# Supplementary Note: Sequential Mutation of an Antibody Fv against a Histidine Phosphatase Family Protein

The target is a histidine phosphatase family protein from Nitriliruptoria, and the sequence shown may be one domain of it. The site poses a mixed chemical problem. Arginines and aspartates lie close together, so a charge that suits one neighbor may repel the next, while proline, valine, alanine and tryptophan offer small nonpolar patches between them. A binder has to satisfy both kinds of surface at once. Both the structures and the binding outcomes described here are computed from models of the complex; none is measured.

The binder is an antibody Fv, with heavy chain VH and light chain VL. Residues are numbered sequentially along each chain as shown, not by an antibody scheme.

Target: MPLLLLRHVHAGDRRSWDGDDRRRPASERGRRQAVGIVEQYADLPVRRILTSPYTRCVESVEPLAAARGVEVERDDALAEGVPLDVVHRLFAQAGPDAVLCSHGDVIGMVVRDLHDRGVDVGGPDGLRWAKGSTWLLAGADPRRPASVRYLPPPQRP

Starting binder: VH: QVQLQQSGPELVRPGVSVKISCKGSGYTFTDYFMHWVKQSHAKSLEWIGVFIINADITNYNQKFKGRATMTVDKSSSTAYMELARLTSEDSAIYYCARAIFLSDIFLIMDYWGQGTSVTVSS VL: DIVLTQSPASLAVSLGQRATISCRASESLDMFDYILLNWFQQKPGQPPKLLISAASNLESGVPARFIGSGSGTDFSLNIHPVEEDDTAMYFCQQYFLGRFTFGGGTKLEIK

Backbone model:
């Protein structure tokens, strides 16, 4: 009953984007990654999908949601800049087999916290959270997972 | 034309609270985060916390948690920071600073208020 | 968490010469394609102003005589030539995975 922490897919350069950054969409590369996530998760249970409300995060999970017949739930607890204790409360509420899509600062913060508490994240090179990548947190309590596994961003589908 | 206008100086006694305001203009207030920073007499800068305005979520430096309270009035584009149970060590200049992520992991604080001097004297 | 150590604490430089300010981080600030270090200038009686982002990117309106460099744990701000208007405190600052810290500051004076 894993928790899947997904960093949103490639979304281009903010400095090239005019307007509200929360609406900056996935790039063409990012959209291909989002389709690749469907295949990457094919053998994983997906009961629930929660995402940061930012457009690039929503678009990262829309193909998966469509393929699995699961609603996309927007949750501000996954937005940029949110603190670890807010994210941990969401872990408790998400339930089994959930996908949580968020941003690099949030994903990085979660993984670094696990590393600092002695969870094996794959040694020094295990501190990764590339755009479109997934951390699988296994066990009954995702704040204290029994094990974690890194799924790199899907290659071109 | 981006401006952050803070409330005026405060002279207060130990044990009371102070509430500082920071009004943003010249930009869409809810598109940015609002940070608060303390600058002590020794000129060192200390982060107090951030209000994530679009999400109504706060994050505090542990040192200030329980004493600092950040709030926002979106209709007036004004952020507030209240600091309770003041001591002489709280005498400082307090700044608001807006911030944005340029990428998911890279944040800048691009505009600061003029600062609010708080003097705690017995 | 991440400690930023600036040196020197103060420095006096003749007009037209070079000022060099150092910032050392307790752990690497390299993250993927980014270097998570900024520089601020604070002139007397004014708030801090963002000068350089991402170790070396000059902010709009900042003169080219300000040059930021470095990566990993070692960073510097060079000012050449130093002008009267450069009298200020200079701070390095980082944001790394929810952790904000500032260096202790360097006071630059023109002698």
């Amino acid at each position: 009953m894993p928790l899947l922490l997904l960093r949103h897919v490639h979304a281009g350069d903010r400095r090239s984007w005019d307007g509200d950054d929360r609406r900056r969409p996935a790039s063409e590369r990012g959209r291909r990654q989002a389709v690749g996530i469907v295949e990457q998760y094919a053998d994983l249970p997906v009961r629930r999908i929660l995402t940061s409300p930012y457009t690039r995060c929503v678009e990262s999970v829309e193909p998966l949601a469509a393929a699995r017949g699961v609603e996309v739930e927007r949750d501000d607890a996954l937005a940029e800049g949110v603190p670890l204790d807010v994210v941990h409360r969401l872990f408790a509420q998400a339930g089994p087999d959930a996908v949580l899509c968020s941003h690099g600062d949030v994903i990085g913060m979660v993984v670094r916290d696990l590393h600092d508490r002695g969870v094996d994240v794959g040694g020094p090179d295990g501190l990764r959270w590339a755009k479109g990548s997934t951390w699988l947190l296994a066990g009954a309590d995702p704040r204290r997972p029994a094990s974690v596994r890194y799924l790199p961003p899907p290659q071109r589908p | 034309q981006v401006q952050l206008q803070q409330s005026g100086p405060e002279l207060v006694r130990p044990g009371v609270s102070v509430k500082i305001s920071c009004k943003g203009s010249g930009y869409t207030f809810t598109d940015y985060f609002m940070h608060w920073v303390k600058q002590s007499h020794a000129k060192s800068l200390e982060w107090i916390g951030v209000f994530i305005i679009n999400a109504d979520i706060t994050n505090y430096n542990q040192k200030f948690k329980g004493r600092a309270t950040m709030t926002v009035d979106k209709s007036s584009s004004t952020a507030y920071m209240e600091l309770a149970r003041l001591t002489s060590e709280d005498s400082a200049i307090y700044y608001c600073a807006r911030a944005i992520f340029l990428s998911d992991i890279f944040l800048i604080m691009d505009y600061w208020g003029q600062g609010t001097s708080v003097t705690v004297s017995s | 968490d991440i400690v930023l150590t600036q040196s020197p604490a103060s420095l006096a430089v003749s007009l037209g010469q070079r000022a060099t300010i150092s910032c050392r981080a307790s752990e690497s600030l390299d993250m993927f394609d980014y270097i998570l270090l900024n520089w601020f200038q604070q002139k007397p009686g004014q708030p801090p102003k963002l000068l350089i982002s991402a170790a070396s990117n000059l902010e709009s309106g900042v003169p080219a005589r300000f040059i930021g460099s470095g990566s990993g744990t070692d960073f510097s701000l060079n000012i050449h030539p130093v002008e009267e208007d450069d009298t200020a405190m200079y701070f390095c600052q980082q944001y790394f995975l929810g952790r904000f810290t500032f260096g202790g500051g360097t006071k630059l004076e023109i002698k």

Each trial mutates the current lead, the best design so far by prediction. A variant replaces the lead only if its predicted binding is stronger; otherwise its mutations are dropped.

## Trial 1: VH D31E with VL Y34G

As for D31E in CDR-H1 and Y34G in CDR-L1, the binder is predicted to bind better, and it becomes the current lead. VH Asp31 forms a salt bridge with target Arg22 but sits against Asp20, which carries the same charge. Glu31 still lies near Asp20, yet it now pairs with Arg14 and hydrogen-bonds to the backbone of Asp21. A likely reason is reach: glutamate keeps the negative charge on a longer side chain. VL position 34 has no steady target contact before or after, although neighboring VL Asp33 gains a salt bridge with Arg7. The two mutations are not separated.

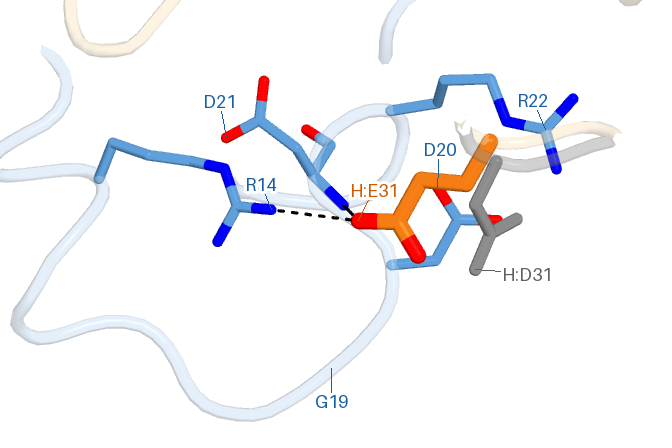
VH D31E, with target residues Arg14, Gly19, Asp20, Asp21 and Arg22; the old side chain is gray, the new one orange and the target blue. Only one of the repeated predictions is pictured each time, with dashes for its possible hydrogen bonds; the discussion ignores those that don't recur across predictions.

## Trial 2: VH E31T with VL F32A

Relative to the current lead, E31T in CDR-H1 plus F32A in CDR-L1 is predicted to bind far worse, so the lead stays. VH Thr31 still touches target Asp20 but loses the salt bridge with Arg14 and the hydrogen bond to the Asp21 backbone. VL Phe32 lies across Leu127, Arg128, Trp129 and Ala130; Ala32 keeps only a slight touch on Arg128 and Trp129. The pair probably fails through lost charge pairing, lost buried surface, or both.

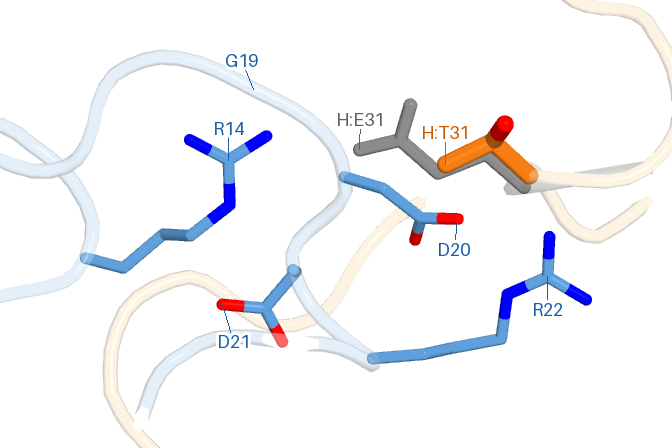
VH E31T, with target residues Arg14, Gly19, Asp20, Asp21 and Arg22.

## Trial 3: VL E27D with VL F32I

The variant with E27D and F32I, both in CDR-L1, loses affinity in the prediction and is not carried forward. Asp27 gains a salt bridge with target Arg112 while remaining near the like-charged Asp116, so the contacts at this position give no obvious reason for the loss. Ile32 still covers Leu127, Arg128 and Trp129 but no longer reaches Ala130. Isoleucine is greasy but lacks the flat aromatic ring of phenylalanine, which may matter here.

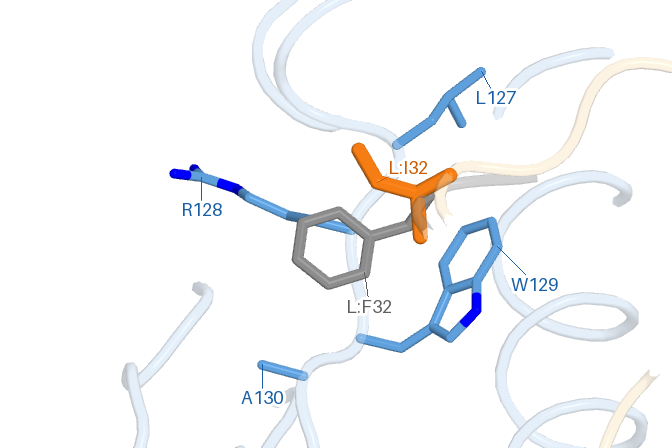
VL F32I, with target residues Leu127, Arg128, Trp129 and Ala130.

## Trial 4: VH E31I with VL F96E

With E31I in CDR-H1 and F96E in CDR-L3, the binder is predicted to bind the target worse, and the current lead is kept. VH Ile31 rests on target Asp20 but gives up the salt bridge with Arg14 and the hydrogen bond to the Asp21 backbone; nearby VH Thr30 also loses its hydrogen bond to Arg22. VL Phe96 packs against Arg112, and Glu96 replaces that packing with a salt bridge. The new charge pair evidently does not rescue the design, perhaps because an uncharged residue at VH 31 cannot pair with Arg14.

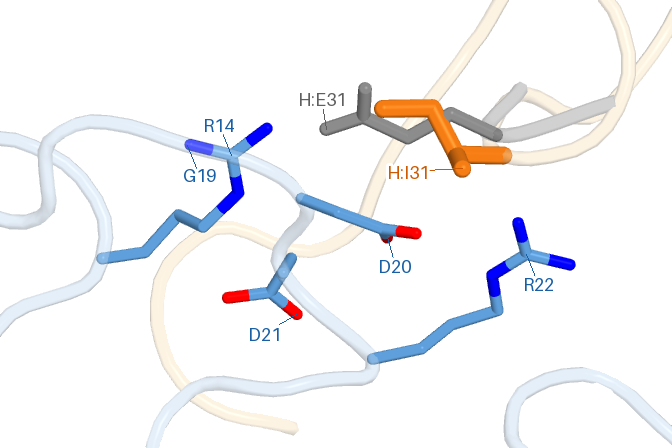
VH E31I, with target residues Arg14, Gly19, Asp20, Asp21 and Arg22.

## Trial 5: VH T58F with VH I100E

Under T58F in CDR-H2 and I100E in CDR-H3, the interface with the target is expected to become weaker, and the lead is unchanged. Position 58 grazes target Pro83 with either side chain. Ile100 lies lightly against Arg14 and Asp21, whereas Glu100 forms a salt bridge with Arg14. In the same model VH Glu31 loses its own salt bridge with Arg14 and its hydrogen bond to the Asp21 backbone. The new acid may simply take over an arginine that is already paired.

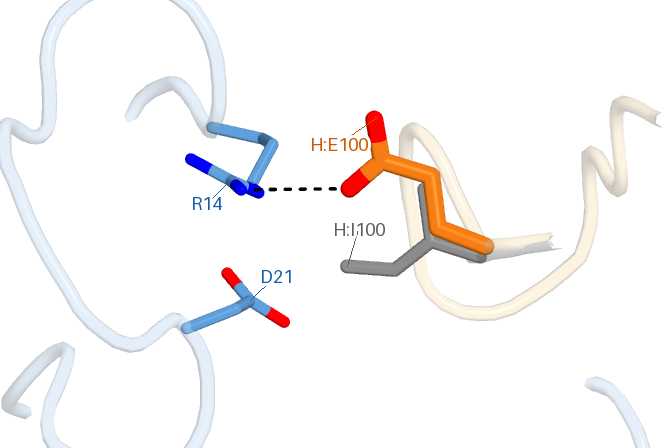
VH I100E, with target residues Arg14 and Asp21.

## Trial 6: VH F101W with VL S53R

The interaction between the target and the variant with F101W in CDR-H3 and S53R in the VL framework suffers badly in the prediction, so neither mutation is kept. Trp101 packs on target Glu80, Gly81 and Asp105, just as Phe101 does. VL Ser53 only grazes Arg15, and Arg53 brings a second positive charge up to it. That repulsion is one plausible cause, but VH Glu31 also loses its contacts with Arg14 and the Asp21 backbone, and the bulk of tryptophan cannot be excluded.

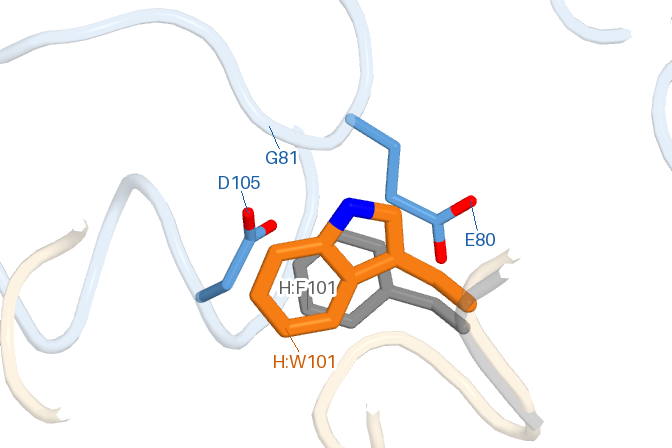
VH F101W, with target residues Glu80, Gly81 and Asp105.

## Trial 7: VH Y32W with VH D104Y

As for Y32W in CDR-H1 and D104Y in CDR-H3, the binder is predicted to bind far worse, and the lead remains. Tyr32 only skims target Arg14. Asp104 is much busier, with salt bridges to Arg7 and Arg56, a hydrogen bond to His8 and further hydrogen bonds around Gly104 and Asp105. The variant's complex is not modeled with confidence, so its new contacts cannot be read. Tyrosine has no negative charge to offer the arginines, which probably contributes.

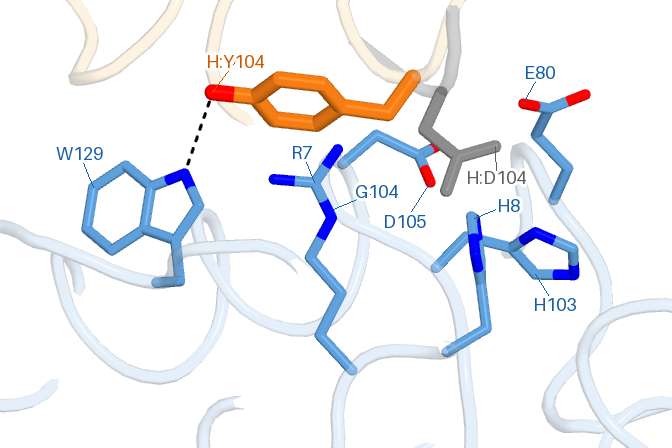
VH D104Y, with target residues Arg7, His8, Glu80, His103, Gly104, Asp105 and Trp129.

## Trial 8: VH F101Y with VL E59Q

Relative to the current lead, F101Y in CDR-H3 plus E59Q in CDR-L2 is predicted to bind about the same; without a gain, the pair is not adopted. Tyr101 keeps the packing of Phe101 on target Glu80, Gly81 and Asp105, which fits the close similarity of the two rings. VL Glu59 forms a salt bridge with Arg15 that Gln59 cannot, being uncharged. Either that bridge contributes little or something offsets its loss.

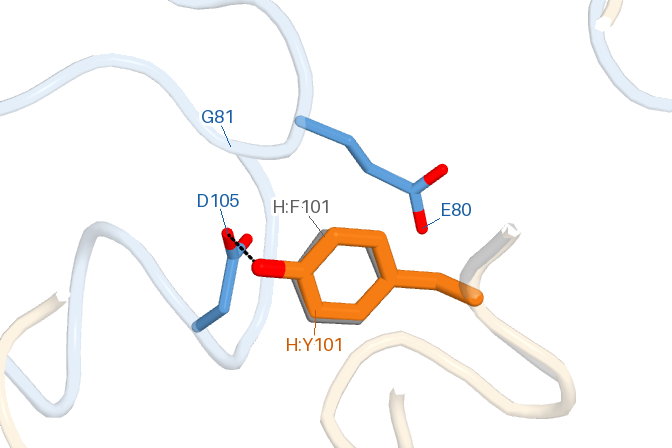
VH F101Y, with target residues Glu80, Gly81 and Asp105.

## Trial 9: VH N54H with VH A55H

The variant with N54H and A55H, adjacent in CDR-H2, loses affinity in the prediction, and the lead stands. VH Asn54 packs on target Arg22 and hydrogen-bonds to the target's Tyr54; His54 keeps to Arg22 and drops the tyrosine. His55 adds a hydrogen bond to Asp76 and packing on Ala79, where Ala55 touches only Asp76. These local gains coincide with the loss of Glu31's contacts with Arg14 and the Asp21 backbone, which may cost more than the histidines bring.

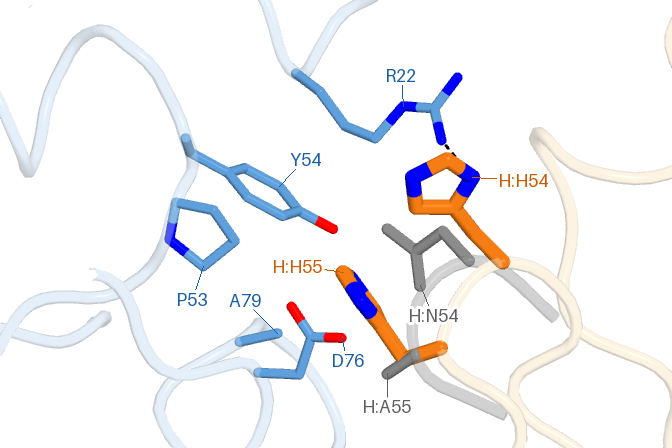
VH N54H and A55H, with target residues Arg22, Pro53, Tyr54, Asp76 and Ala79.

## Trial 10: VH F33Y with VL F32Y

With F33Y in CDR-H1 and F32Y in CDR-L1, the binder is predicted to bind the target worse, and the lead is retained. VH Tyr33 gains a hydrogen bond to the backbone of target Glu80 but no longer packs on Gly81. VL Tyr32 keeps Arg128, Trp129 and Ala130 and loses Leu127. Both changes add a polar hydroxyl to a ring in a packed position, a possible but unproven cause.

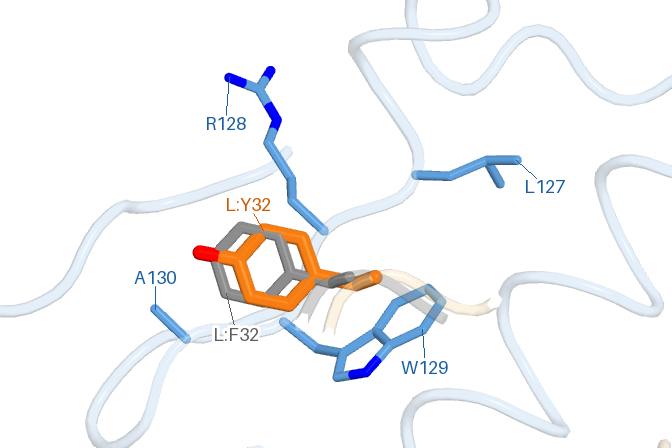
VL F32Y, with target residues Leu127, Arg128, Trp129 and Ala130.

## Trial 11: VH N54Y with VH A55V

Under N54Y and A55V in CDR-H2, the interface with the target is expected to become stronger, and this variant is the new current lead. VH Tyr54 packs across target Arg22, Pro53 and Tyr54, where Asn54 packs only on Arg22 and hydrogen-bonds to the tyrosine. Val55 extends the contact of Ala55 from Asp76 to Ala79. Greater nonpolar and aromatic surface is the likely benefit, though the share of each mutation is unknown. VH Glu31 keeps its place and also packs on Asp21.

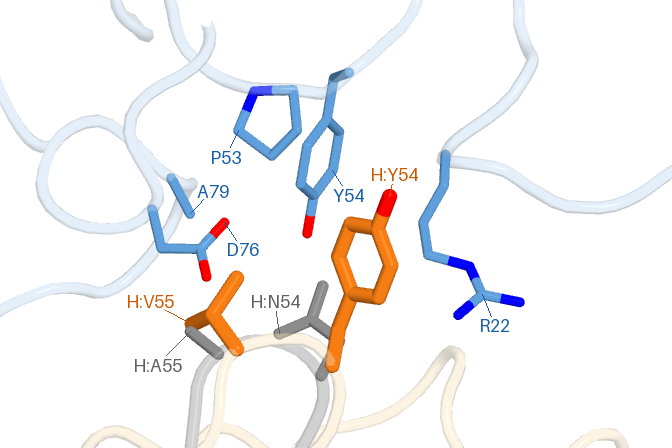
VH N54Y and A55V, with target residues Arg22, Pro53, Tyr54, Asp76 and Ala79.

## Trial 12: VH I100T with VL F32M

The interaction between the target and the variant with I100T in CDR-H3 and F32M in CDR-L1 suffers in the prediction, so the lead does not change. VH Ile100 packs on target Arg14, while Thr100, smaller and more polar, hardly reaches it. VL Met32 holds Arg128, Trp129 and Ala130 but not Leu127. VH Asp104 gains a salt bridge with Lys131, yet Glu31 loses its contacts with Asp21 and VH Tyr54 leaves Pro53. Reduced nonpolar cover is a reasonable explanation.

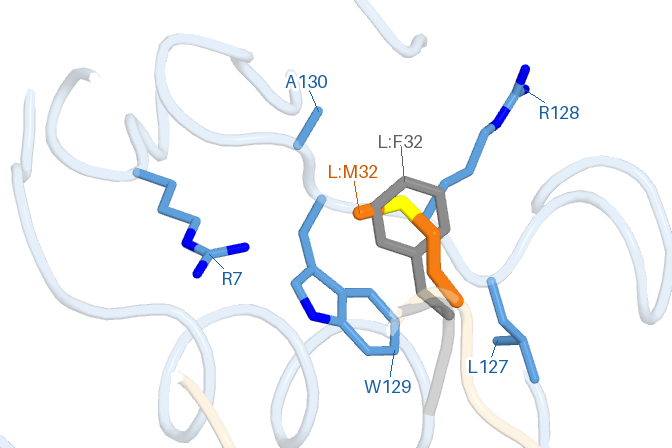
VL F32M, with target residues Arg7, Leu127, Arg128, Trp129 and Ala130.

## Trial 13: VH D104W with VL F96H

As for D104W in CDR-H3 and F96H in CDR-L3, the binder is predicted to bind far worse, and the variant is set aside. VH Trp104 packs on target Gly104, Asp105 and Trp129 but abandons the salt bridges of Asp104 with Arg7 and Arg56 and its hydrogen bond to His8. VL His96 still packs on Arg112, as Phe96 does. The missing negative charge at VH 104 is the more visible change, though the trial does not isolate it.

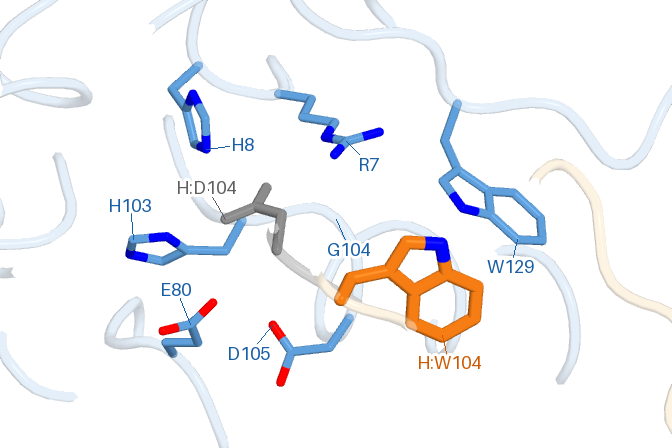
VH D104W, with target residues Arg7, His8, Glu80, His103, Gly104, Asp105 and Trp129.

## Trial 14: VH I52L with VL M31I

Relative to the current lead, I52L in CDR-H2 plus M31I in CDR-L1 is predicted to bind better, and the variant takes over as lead. VH Leu52 packs on target Gly81 and Val82 just as Ile52 does. VL Ile31 keeps Trp129 but leaves Gly108, while VL Asp33 gains a hydrogen bond to Trp129. Both mutations exchange one nonpolar side chain for another, and the contacts do not clearly explain the predicted gain.

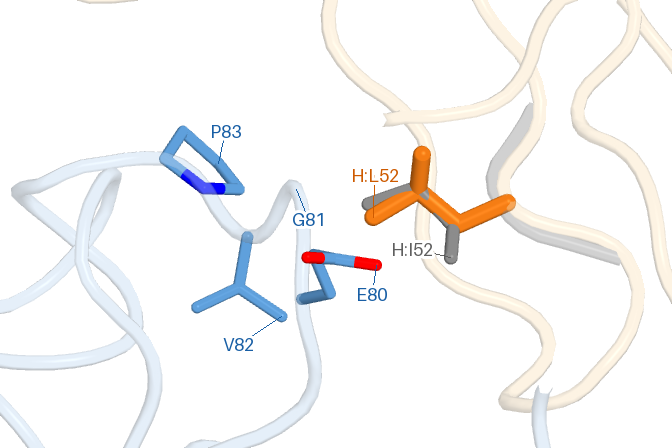
VH I52L, with target residues Glu80, Gly81, Val82 and Pro83.

## Trial 15: VH D104E with VL F32D

The variant with D104E in CDR-H3 and F32D in CDR-L1 loses a great deal of affinity in the prediction, and the lead is kept. In the lead's model VH Asp104 forms a salt bridge with target Lys131; Glu104 pairs with both Lys131 and Arg7. VL Asp32 hydrogen-bonds to the Ala130 backbone but no longer packs on Trp129, and VL Asp33 loses its hydrogen bond there. Replacing an aromatic ring with a small charged group may explain much of the loss, but the longer acid at VH 104 is not cleared.

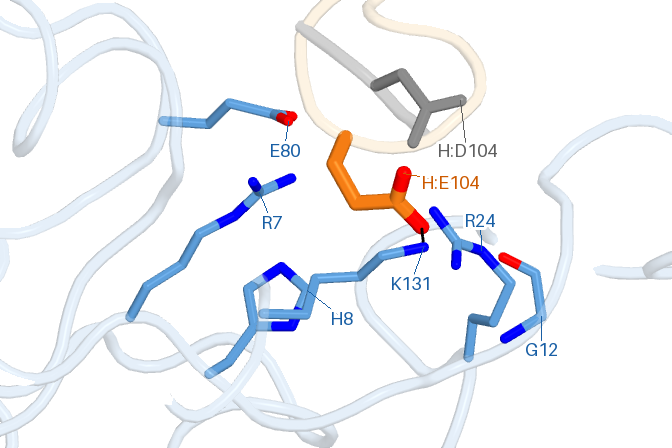
VH D104E, with target residues Arg7, His8, Gly12, Arg24, Glu80 and Lys131.

## Final design

The overall best is the variant from trial 14. It differs from the start by D31E, I52L, N54Y and A55V in VH and by M31I and Y34G in VL, and it is predicted to bind far better than the starting design.

Final binder: VH: QVQLQQSGPELVRPGVSVKISCKGSGYTFTEYFMHWVKQSHAKSLEWIGVFLIYVDITNYNQKFKGRATMTVDKSSSTAYMELARLTSEDSAIYYCARAIFLSDIFLIMDYWGQGTSVTVSS VL: DIVLTQSPASLAVSLGQRATISCRASESLDIFDGILLNWFQQKPGQPPKLLISAASNLESGVPARFIGSGSGTDFSLNIHPVEEDDTAMYFCQQYFLGRFTFGGGTKLEIK

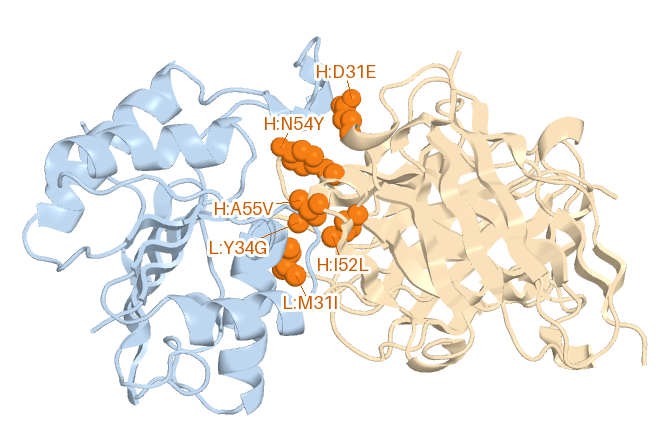
The whole final complex, target pale blue and binder pale orange, with the side chains that differ from the start as orange spheres.

## What this target wants from a binder

The predictions favor an acid with reach at VH 31, where glutamate pairs with target Arg14 beside Asp20 and Asp21. Threonine and isoleucine there both accompany predicted losses. VH 104 favors aspartate near Arg7 and Lys131: tyrosine, tryptophan and even glutamate come with large predicted losses, though always alongside a second mutation.

Nonpolar and aromatic side chains suit the ground between the charges. Tyrosine at VH 54 with valine at VH 55 is favored over asparagine with alanine, whereas a histidine pair is not. VH 101 appears to accept phenylalanine or tyrosine, with tryptophan doubtful. Leucine at VH 52 and isoleucine at VL 31 are favored as a pair. Phenylalanine at VL 32, against Arg128, Trp129 and Ala130, is the safest choice: alanine, isoleucine, tyrosine, methionine and aspartate all appear in variants predicted to be weaker, none tested alone. Phenylalanine at VL 96 and isoleucine at VH 100 also look worth keeping, on thinner evidence.

The predictions advise against stripping the acids at VH 31 and VH 104 that face basic residues. More tentatively, they disfavor adding positive charge near Arg15 or placing a second acid where it competes for Arg14. They also caution against judging a mutation by its own new contacts, since several variants gain a salt bridge or hydrogen bond and are still predicted to bind worse.